# Minibinder variants against a Bacillota ribosomal-protein-alanine N-acetyltransferase

The target was ribosomal-protein-alanine N-acetyltransferase from Bacillota.

Target sequence: MKKLFTEIPYIKTERLVLRKIEETDAGGLSELAHSPNVYRYLPTFLFEQKYEDVHEVIRRLYDECFNESIILGVFMEEEFCGLAEIYGYRENTHKASIGCRFLERWWGKGIATETVGALVRCLTREAGIEIISASTMVENKSISHVVEKNEFLLVVSGVDEDWGYPQPTPANKWIWLL

Starting binder: MKFFYFDDDYEEKFEEVLEEMKEFAEEVERKGGKNNRTARIVRKLIRFFKDEPFSAEAAIKALERFLDRFKK

Co-folded model of the target and the binder:
Amino acid sequence: MKKLFTEIPYIKTERLVLRKIEETDAGGLSELAHSPNVYRYLPTFLFEQKYEDVHEVIRRLYDECFNESIILGVFMEEEFCGLAEIYGYRENTHKASIGCRFLERWWGKGIATETVGALVRCLTREAGIEIISASTMVENKSISHVVEKNEFLLVVSGVDEDWGYPQPTPANKWIWLL
Amino acid sequence: MKFFYFDDDYEEKFEEVLEEMKEFAEEVERKGGKNNRTARIVRKLIRFFKDEPFSAEAAIKALERFLDRFKK
């Protein structure tokens, strides 16, 4: 991911700040990582769940993790809401992938939609990305509205992917095109 | 991650659908210019499926749906 960004992004929207996770964010990050409803429709291998000690997670977010992902905290009025993630950088095709996840009390408030919009603007205006992909579980019916509001197109429906579960995960693949 | 199977029928069909998409984009460009949004989207779809193919069957179905939608 260092070829995509030389510094960890700082992104502002109308209501949100997307920024580097710091040690003072340990409480919110730990709460998120231990919220089973948040991860119902997500891969089993997300970095905030890799280590039992949240301080170990924070220490490695911009070291070990940064080789494959850029993970930002999402904040509303300085309150931790969840995570935004950029991964899957393909230099030869100018492609990146995105994901996000939020504490359950922040659902239904347009935060995911605003976060996805912020990532699209950052990737296209600041990082030269031309194709942005997102993968969603087929079973996650509500997430389609988030990506569709950001003008993502559904390009493949119900393709089996390895999300770390014992069986392949049927996923929808979405792209945003510059 | 690459999901193409070496099946002669599917691989040949995939290339035929890609060529049809390319010809459609060229037709749209002749009528609406190189900056036409539909032609740009079609050409980026071609690039996406050539560079990161899923199973040939899944890719063929997706491209055919896009071609049908754009021809309307």

All structures and effects on binding described here were predicted by computer, and none was measured in a laboratory.

## 1. K61→L

The starting binder was the first template, the best design so far on which mutations were made. Its K61, in helix 3, had no stable contact with the target. Predicted affinity was essentially unchanged by leucine. The variant could not be placed reliably on the target, so its contacts were unknown, and the template stayed.

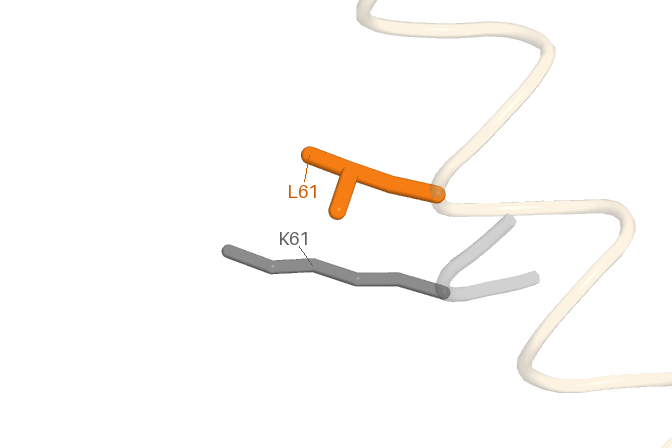
K61→L, with no target residue near enough to draw; close-ups show the old side chain in gray, the new one in orange and target residues in blue. Dashes in these pictures mark polar contacts in a single prediction; the text counts only contacts that most of the models share.

## 2. K44→E + E52→S + F54→L + F66→Y

Binder K44, in helix 2, hydrogen-bonded to the backbone of target L178. In the following loop, E52 formed a salt bridge with target K95, and F54 lay against target V156 and K173. F66, in helix 3, touched target L153 and V155.

The variant was predicted to bind more weakly and was dropped. Its position on the target was uncertain. Serine could not have kept the salt bridge, but any of the mutations might have contributed.

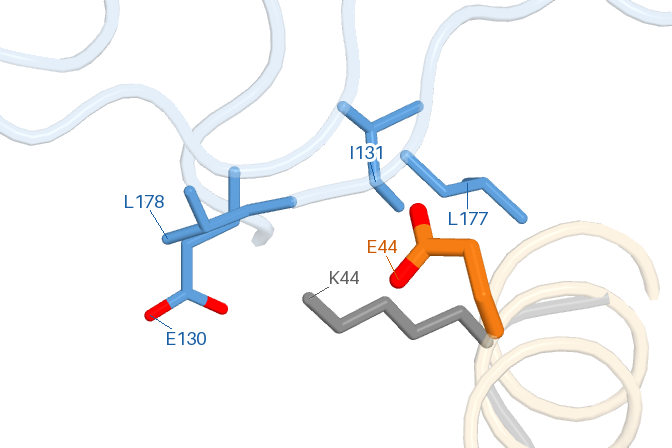
K44→E near target E130, I131, L177 and L178, with the variant superimposed on the template's pose.

## 3. F48→L + E52→D

The ring of binder F48, in helix 2, rested on target K95, V155 and I175, while loop residue E52 paired with the same lysine. This variant came out behind in the prediction, with no dependable binding pose. Both replacements kept the general chemistry but shortened the side chain, so lost reach was a plausible cause.

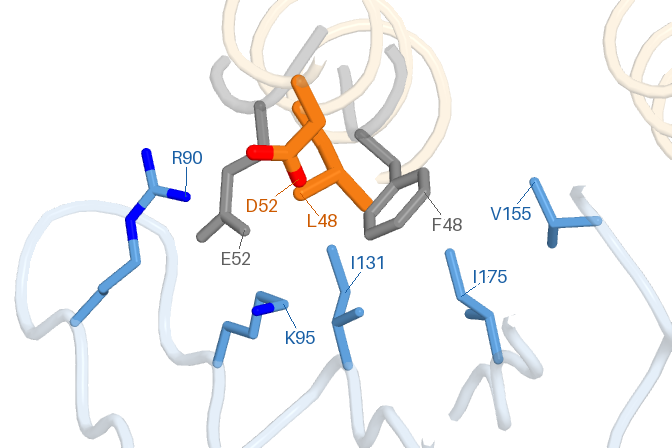
F48→L + E52→D beside target R90, K95, I131, V155 and I175.

## 4. F48→L + R65→E

The same replacement of binder F48 was combined with a charge reversal at R65, a helix 3 residue that grazed target V155. Predicted affinity fell, and the pose was unresolved. Two setbacks sharing F48→L suggested that this site preferred an aromatic ring, although neither isolated the mutation.

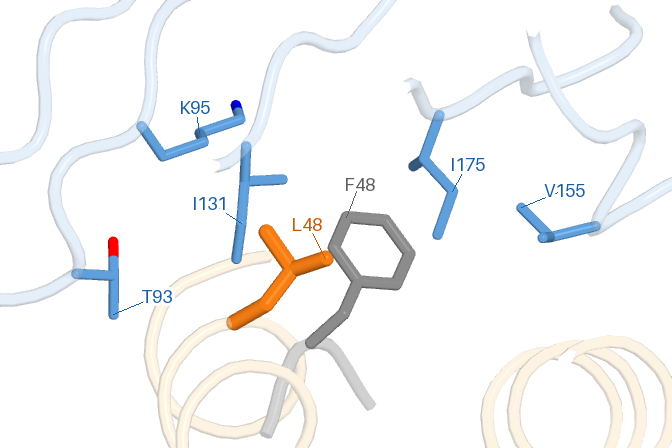
F48→L among target T93, K95, I131, V155 and I175.

## 5. E64→A

Binder E64, in helix 3, made no lasting target contact. The variant ranked level with the template and was not kept. Alanine was equally uninvolved. Elsewhere, binder D51 and E52 gained salt bridges to target R90 and K173, respectively, and A62 met target V155, while binder F49 left target V155 and V156. These shifts brought no net predicted benefit.

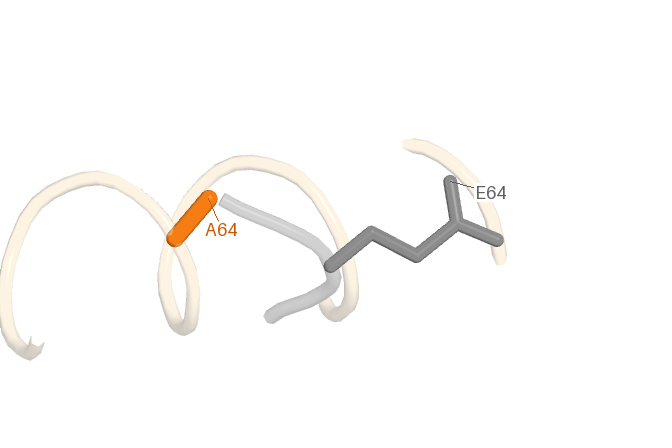
E64→A, with the old binder superimposed on the new pose and no target residue close enough to show.

## 6. K44→V + F54→D + A58→Y

Binder K44 bonded to the target's L178 backbone, F54 covered target V156 and K173, and A58, in helix 3, brushed target V156. Together the mutations were predicted to impair binding, and no trustworthy pose emerged. Aspartate may have been a poor partner for the nonpolar valine, or tyrosine too bulky beside it; the effects could not be separated.

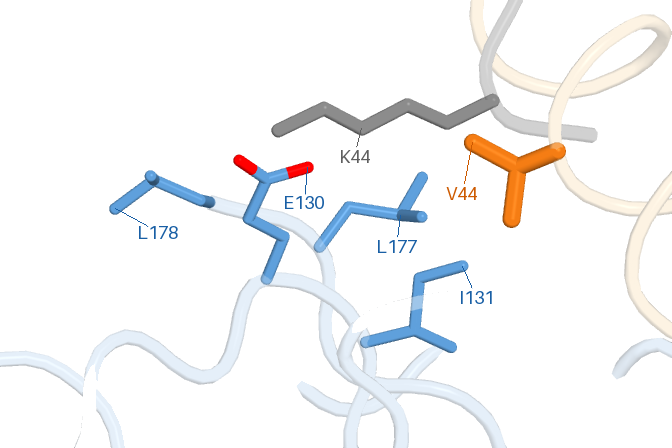
K44→V near target E130, I131, L177 and L178.

## 7. K44→L + F48→Y + F66→L

In the template, binder K44 reached the target's L178 backbone, F48 sat on target K95, V155 and I175, and F66 touched target L153 and V155. The variant was predicted to bind far more tightly and became the template.

L44 nestled against target I131 and L177. Y48 kept the phenylalanine's partners and added target I131, whereas L66 only skimmed target L154 and V155. Binder R40 gained a hydrogen bond to the target's L178 backbone, R47 met target T93, and D51 paired with target R90, though F49 lost target V156.

Better burial of the nonpolar surface around target I131 was a likely explanation, but no mutation could be credited alone. Valine at binder position 44 had been part of a weaker prediction, so nonpolar character there was no guarantee.

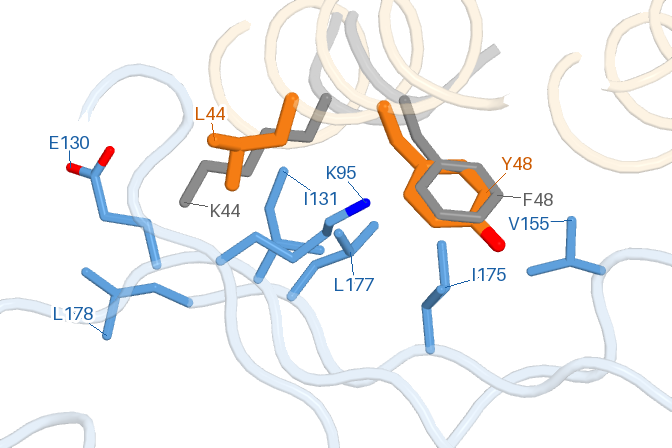
F48→Y + K44→L against target K95, E130, I131, V155, I175, L177 and L178.

## 8. E16→A

Binder E16, in helix 1, had no persistent target contact. Removing its charge left predicted binding about the same, and the template stood. A16 also stayed out of the interface, which probably explained the indifference. Binder F49 regained target V156 as A62 lost target V155.

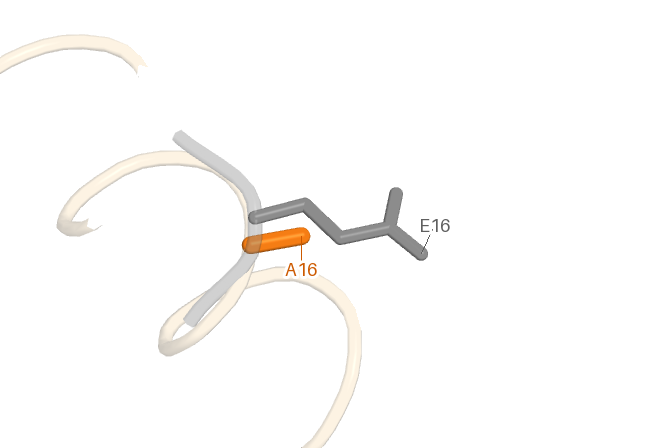
E16→A, with no target residue within drawing distance.

## 9. L44→R + F54→L

Binder L44 lay on target I131 and L177, and F54 now spanned target V156, V159 and K173. Predicted affinity fell sharply, and the variant was discarded.

R44 kept target I131, formed a salt bridge with target E130 and bonded to the L178 backbone, but gave up packing against L177. L54 kept the target valines without reaching K173, which binder E52 engaged instead. Binder D51 lost its hydrogen bond to target T93. The new polar contacts apparently could not make up for lost packing at one or both mutated sites.

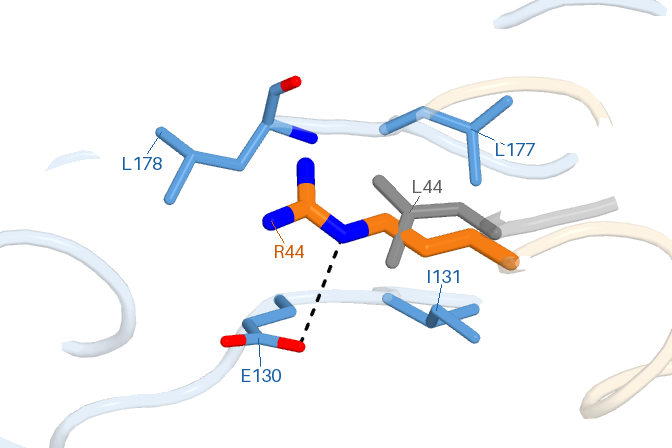
L44→R beside target E130, I131, L177 and L178.

## 10. I41→H

Binder I41, in helix 2, made only glancing contact with target L177. Histidine was predicted to improve binding and was carried forward.

H41 packed against target L177 and hydrogen-bonded to the backbone of L177 and L178. Binder F49 gained target V156 and L66 settled onto V155, while L45 and A62 lost their contacts with target L177 and V155, respectively. This single mutation probably helped because an imidazole ring can both cover a nonpolar side chain and satisfy nearby backbone groups, whereas isoleucine can only pack.

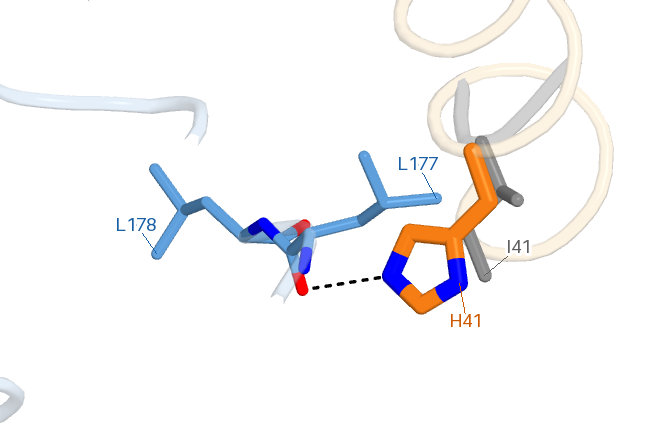
I41→H next to target L177 and L178.

## 11. H41→Y + R47→Q

Binder H41 held the target's last residues, L177 and L178. R47, also in helix 2, touched target T93 and I131, bonded to the T93 backbone and formed a salt bridge with target E130. The variant ranked far lower and was not kept.

Y41 still touched target L177 but made no backbone hydrogen bonds. Q47 merely grazed target T93 and I131, and binder D51 lost its salt bridge to target K95. Tyrosine's hydroxyl was probably misplaced for histidine's role, and glutamine lacked arginine's charge and length. Either could have driven the predicted loss.

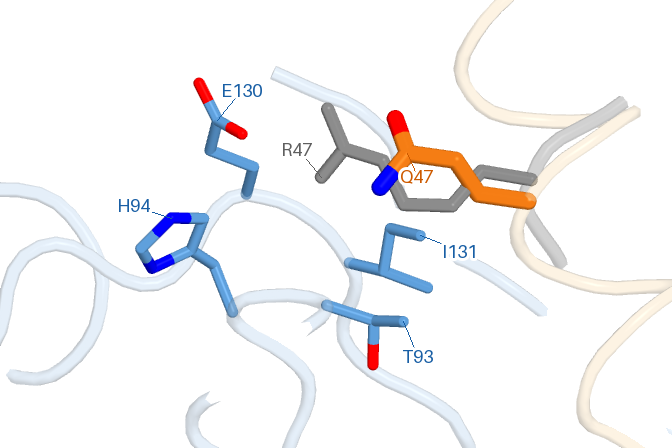
R47→Q near target T93, H94, E130 and I131.

## 12. E12→R + A58→T

Neither binder E12, in helix 1, nor A58, in helix 3, touched the target consistently in this template. The pair came out ahead in the prediction and was adopted.

R12 remained outside the interface, T58 lightly touched target V156, and binder L45 returned to target L177. Threonine may have filled a small gap, but these modest changes did not clearly explain the gain.

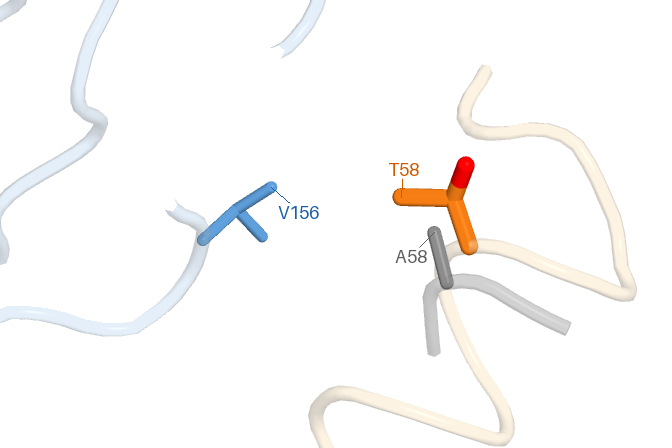
A58→T beside target V156.

## 13. K22→R + G32→K + D51→N + A59→K

Binder K22 and G32, in helix 1, and A59, in helix 3, had no regular target partners. D51, in helix 2, formed salt bridges with target R90 and K95, hydrogen-bonded to T93, and packed against R90 and T93. Predicted affinity rose, making this variant the template.

N51 kept only the packing against target T93, and the other new residues stayed clear of the target. The contacts therefore did not account for the result, though the aspartate's salt bridges were dispensable in this combination. Replacing glycine might have steadied helix 1.

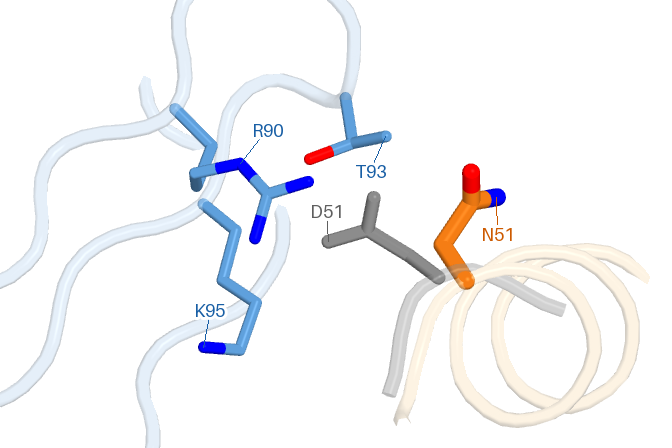
D51→N near target R90, T93 and K95.

## 14. L45→M + A62→S

Binder L45, in helix 2, leaned on target L177, and A62, in helix 3, lay at the fringe of target V155 and V156. The prediction barely moved, so neither mutation was retained.

M45 packed against target V155 and I175 instead, and S62 hydrogen-bonded to the V155 backbone. Binder N51 and E52 gained polar contacts with target R90, while T58 lost target V156. Gains and losses appeared to cancel.

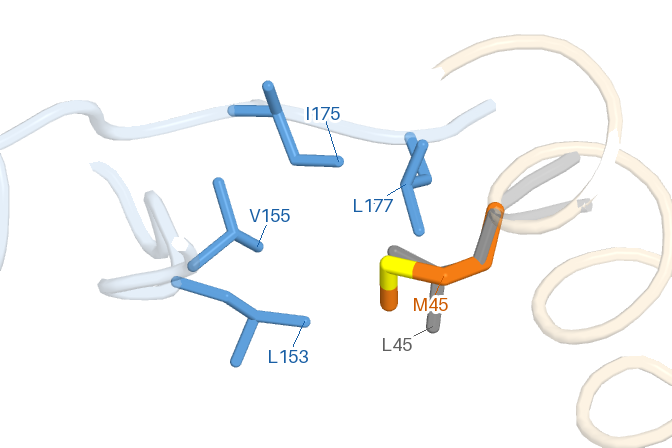
L45→M among target L153, V155, I175 and L177.

## 15. R40→I + N51→L + E52→W

Binder R40, in helix 2, lay against target L178 and bonded to its backbone. N51 touched target T93, and E52 paired with target K95. The variant was predicted to bind much more weakly and was set aside.

I40 scarcely reached target L178, L51 stayed on T93, and W52 traded the salt bridge for packing against target V155, V156 and K173. Binder R65 gained target L154, but L44 lost target I131 and L178, and R47 lost its bond to the T93 backbone. Added nonpolar bulk seemingly failed to replace the polar anchors and may have unseated helix 2.

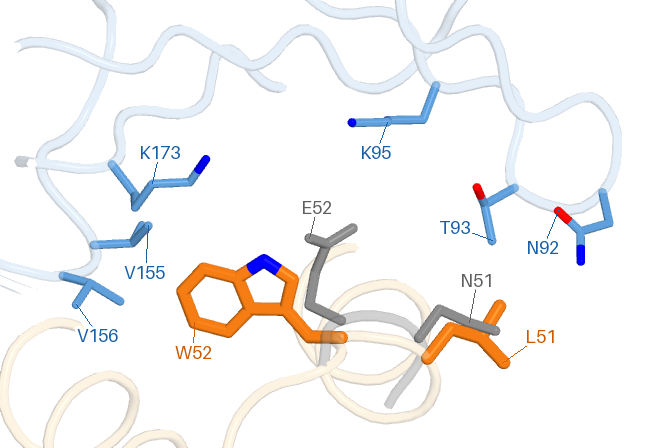
E52→W + N51→L near target N92, T93, K95, V155, V156 and K173.

## The final design and what the target favored

Variant 13 was the best overall, with a confidently modelled interface and far tighter predicted binding than the start. It carried E12→R + K22→R + G32→K + I41→H + K44→L + F48→Y + D51→N + A58→T + A59→K + F66→L.

Final binder: MKFFYFDDDYERKFEEVLEEMREFAEEVERKKGKNNRTARHVRLLIRYFKNEPFSAETKIKALERLLDRFKK

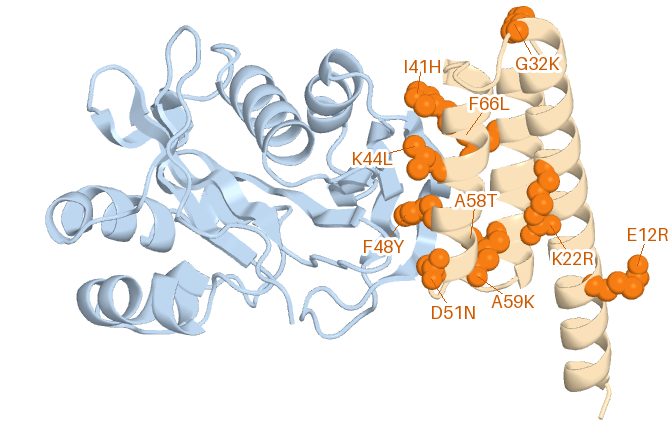
The whole final complex, with the target in pale blue, the binder in pale orange and side chains that differ from the start as orange spheres.

The predictions favored a binder whose helix 2 covered the target's nonpolar strand residues I131, V155, I175 and L177, using leucine at binder positions 44 and 45 and aromatic rings at 48 and 49. Binder F54 and the small T58 extended that cover around target V156. In helix 3, binder R65 bonded to the target's L154 and V155 backbone, while L66 and R69 lay against target L153.

Around this patch, the predictions favored well-placed polar groups. Histidine at binder position 41, the only gain traced to a single mutation, joined R40 in bonding to the target's terminal backbone. Binder R37, R47 and E52 supplied charges opposite target E151, E130 and K95, respectively, while neutral asparagine sufficed at binder position 51.

The changes to avoid, all judged from combined mutations, were removing the binder's rings at 48 or 54, placing glutamate, valine or arginine at 44, and giving up the polar contacts of R40, H41, R47 or E52. Extra salt bridges did not by themselves signal tighter predicted binding, and the predictions favored keeping both the nonpolar packing and its polar rim intact.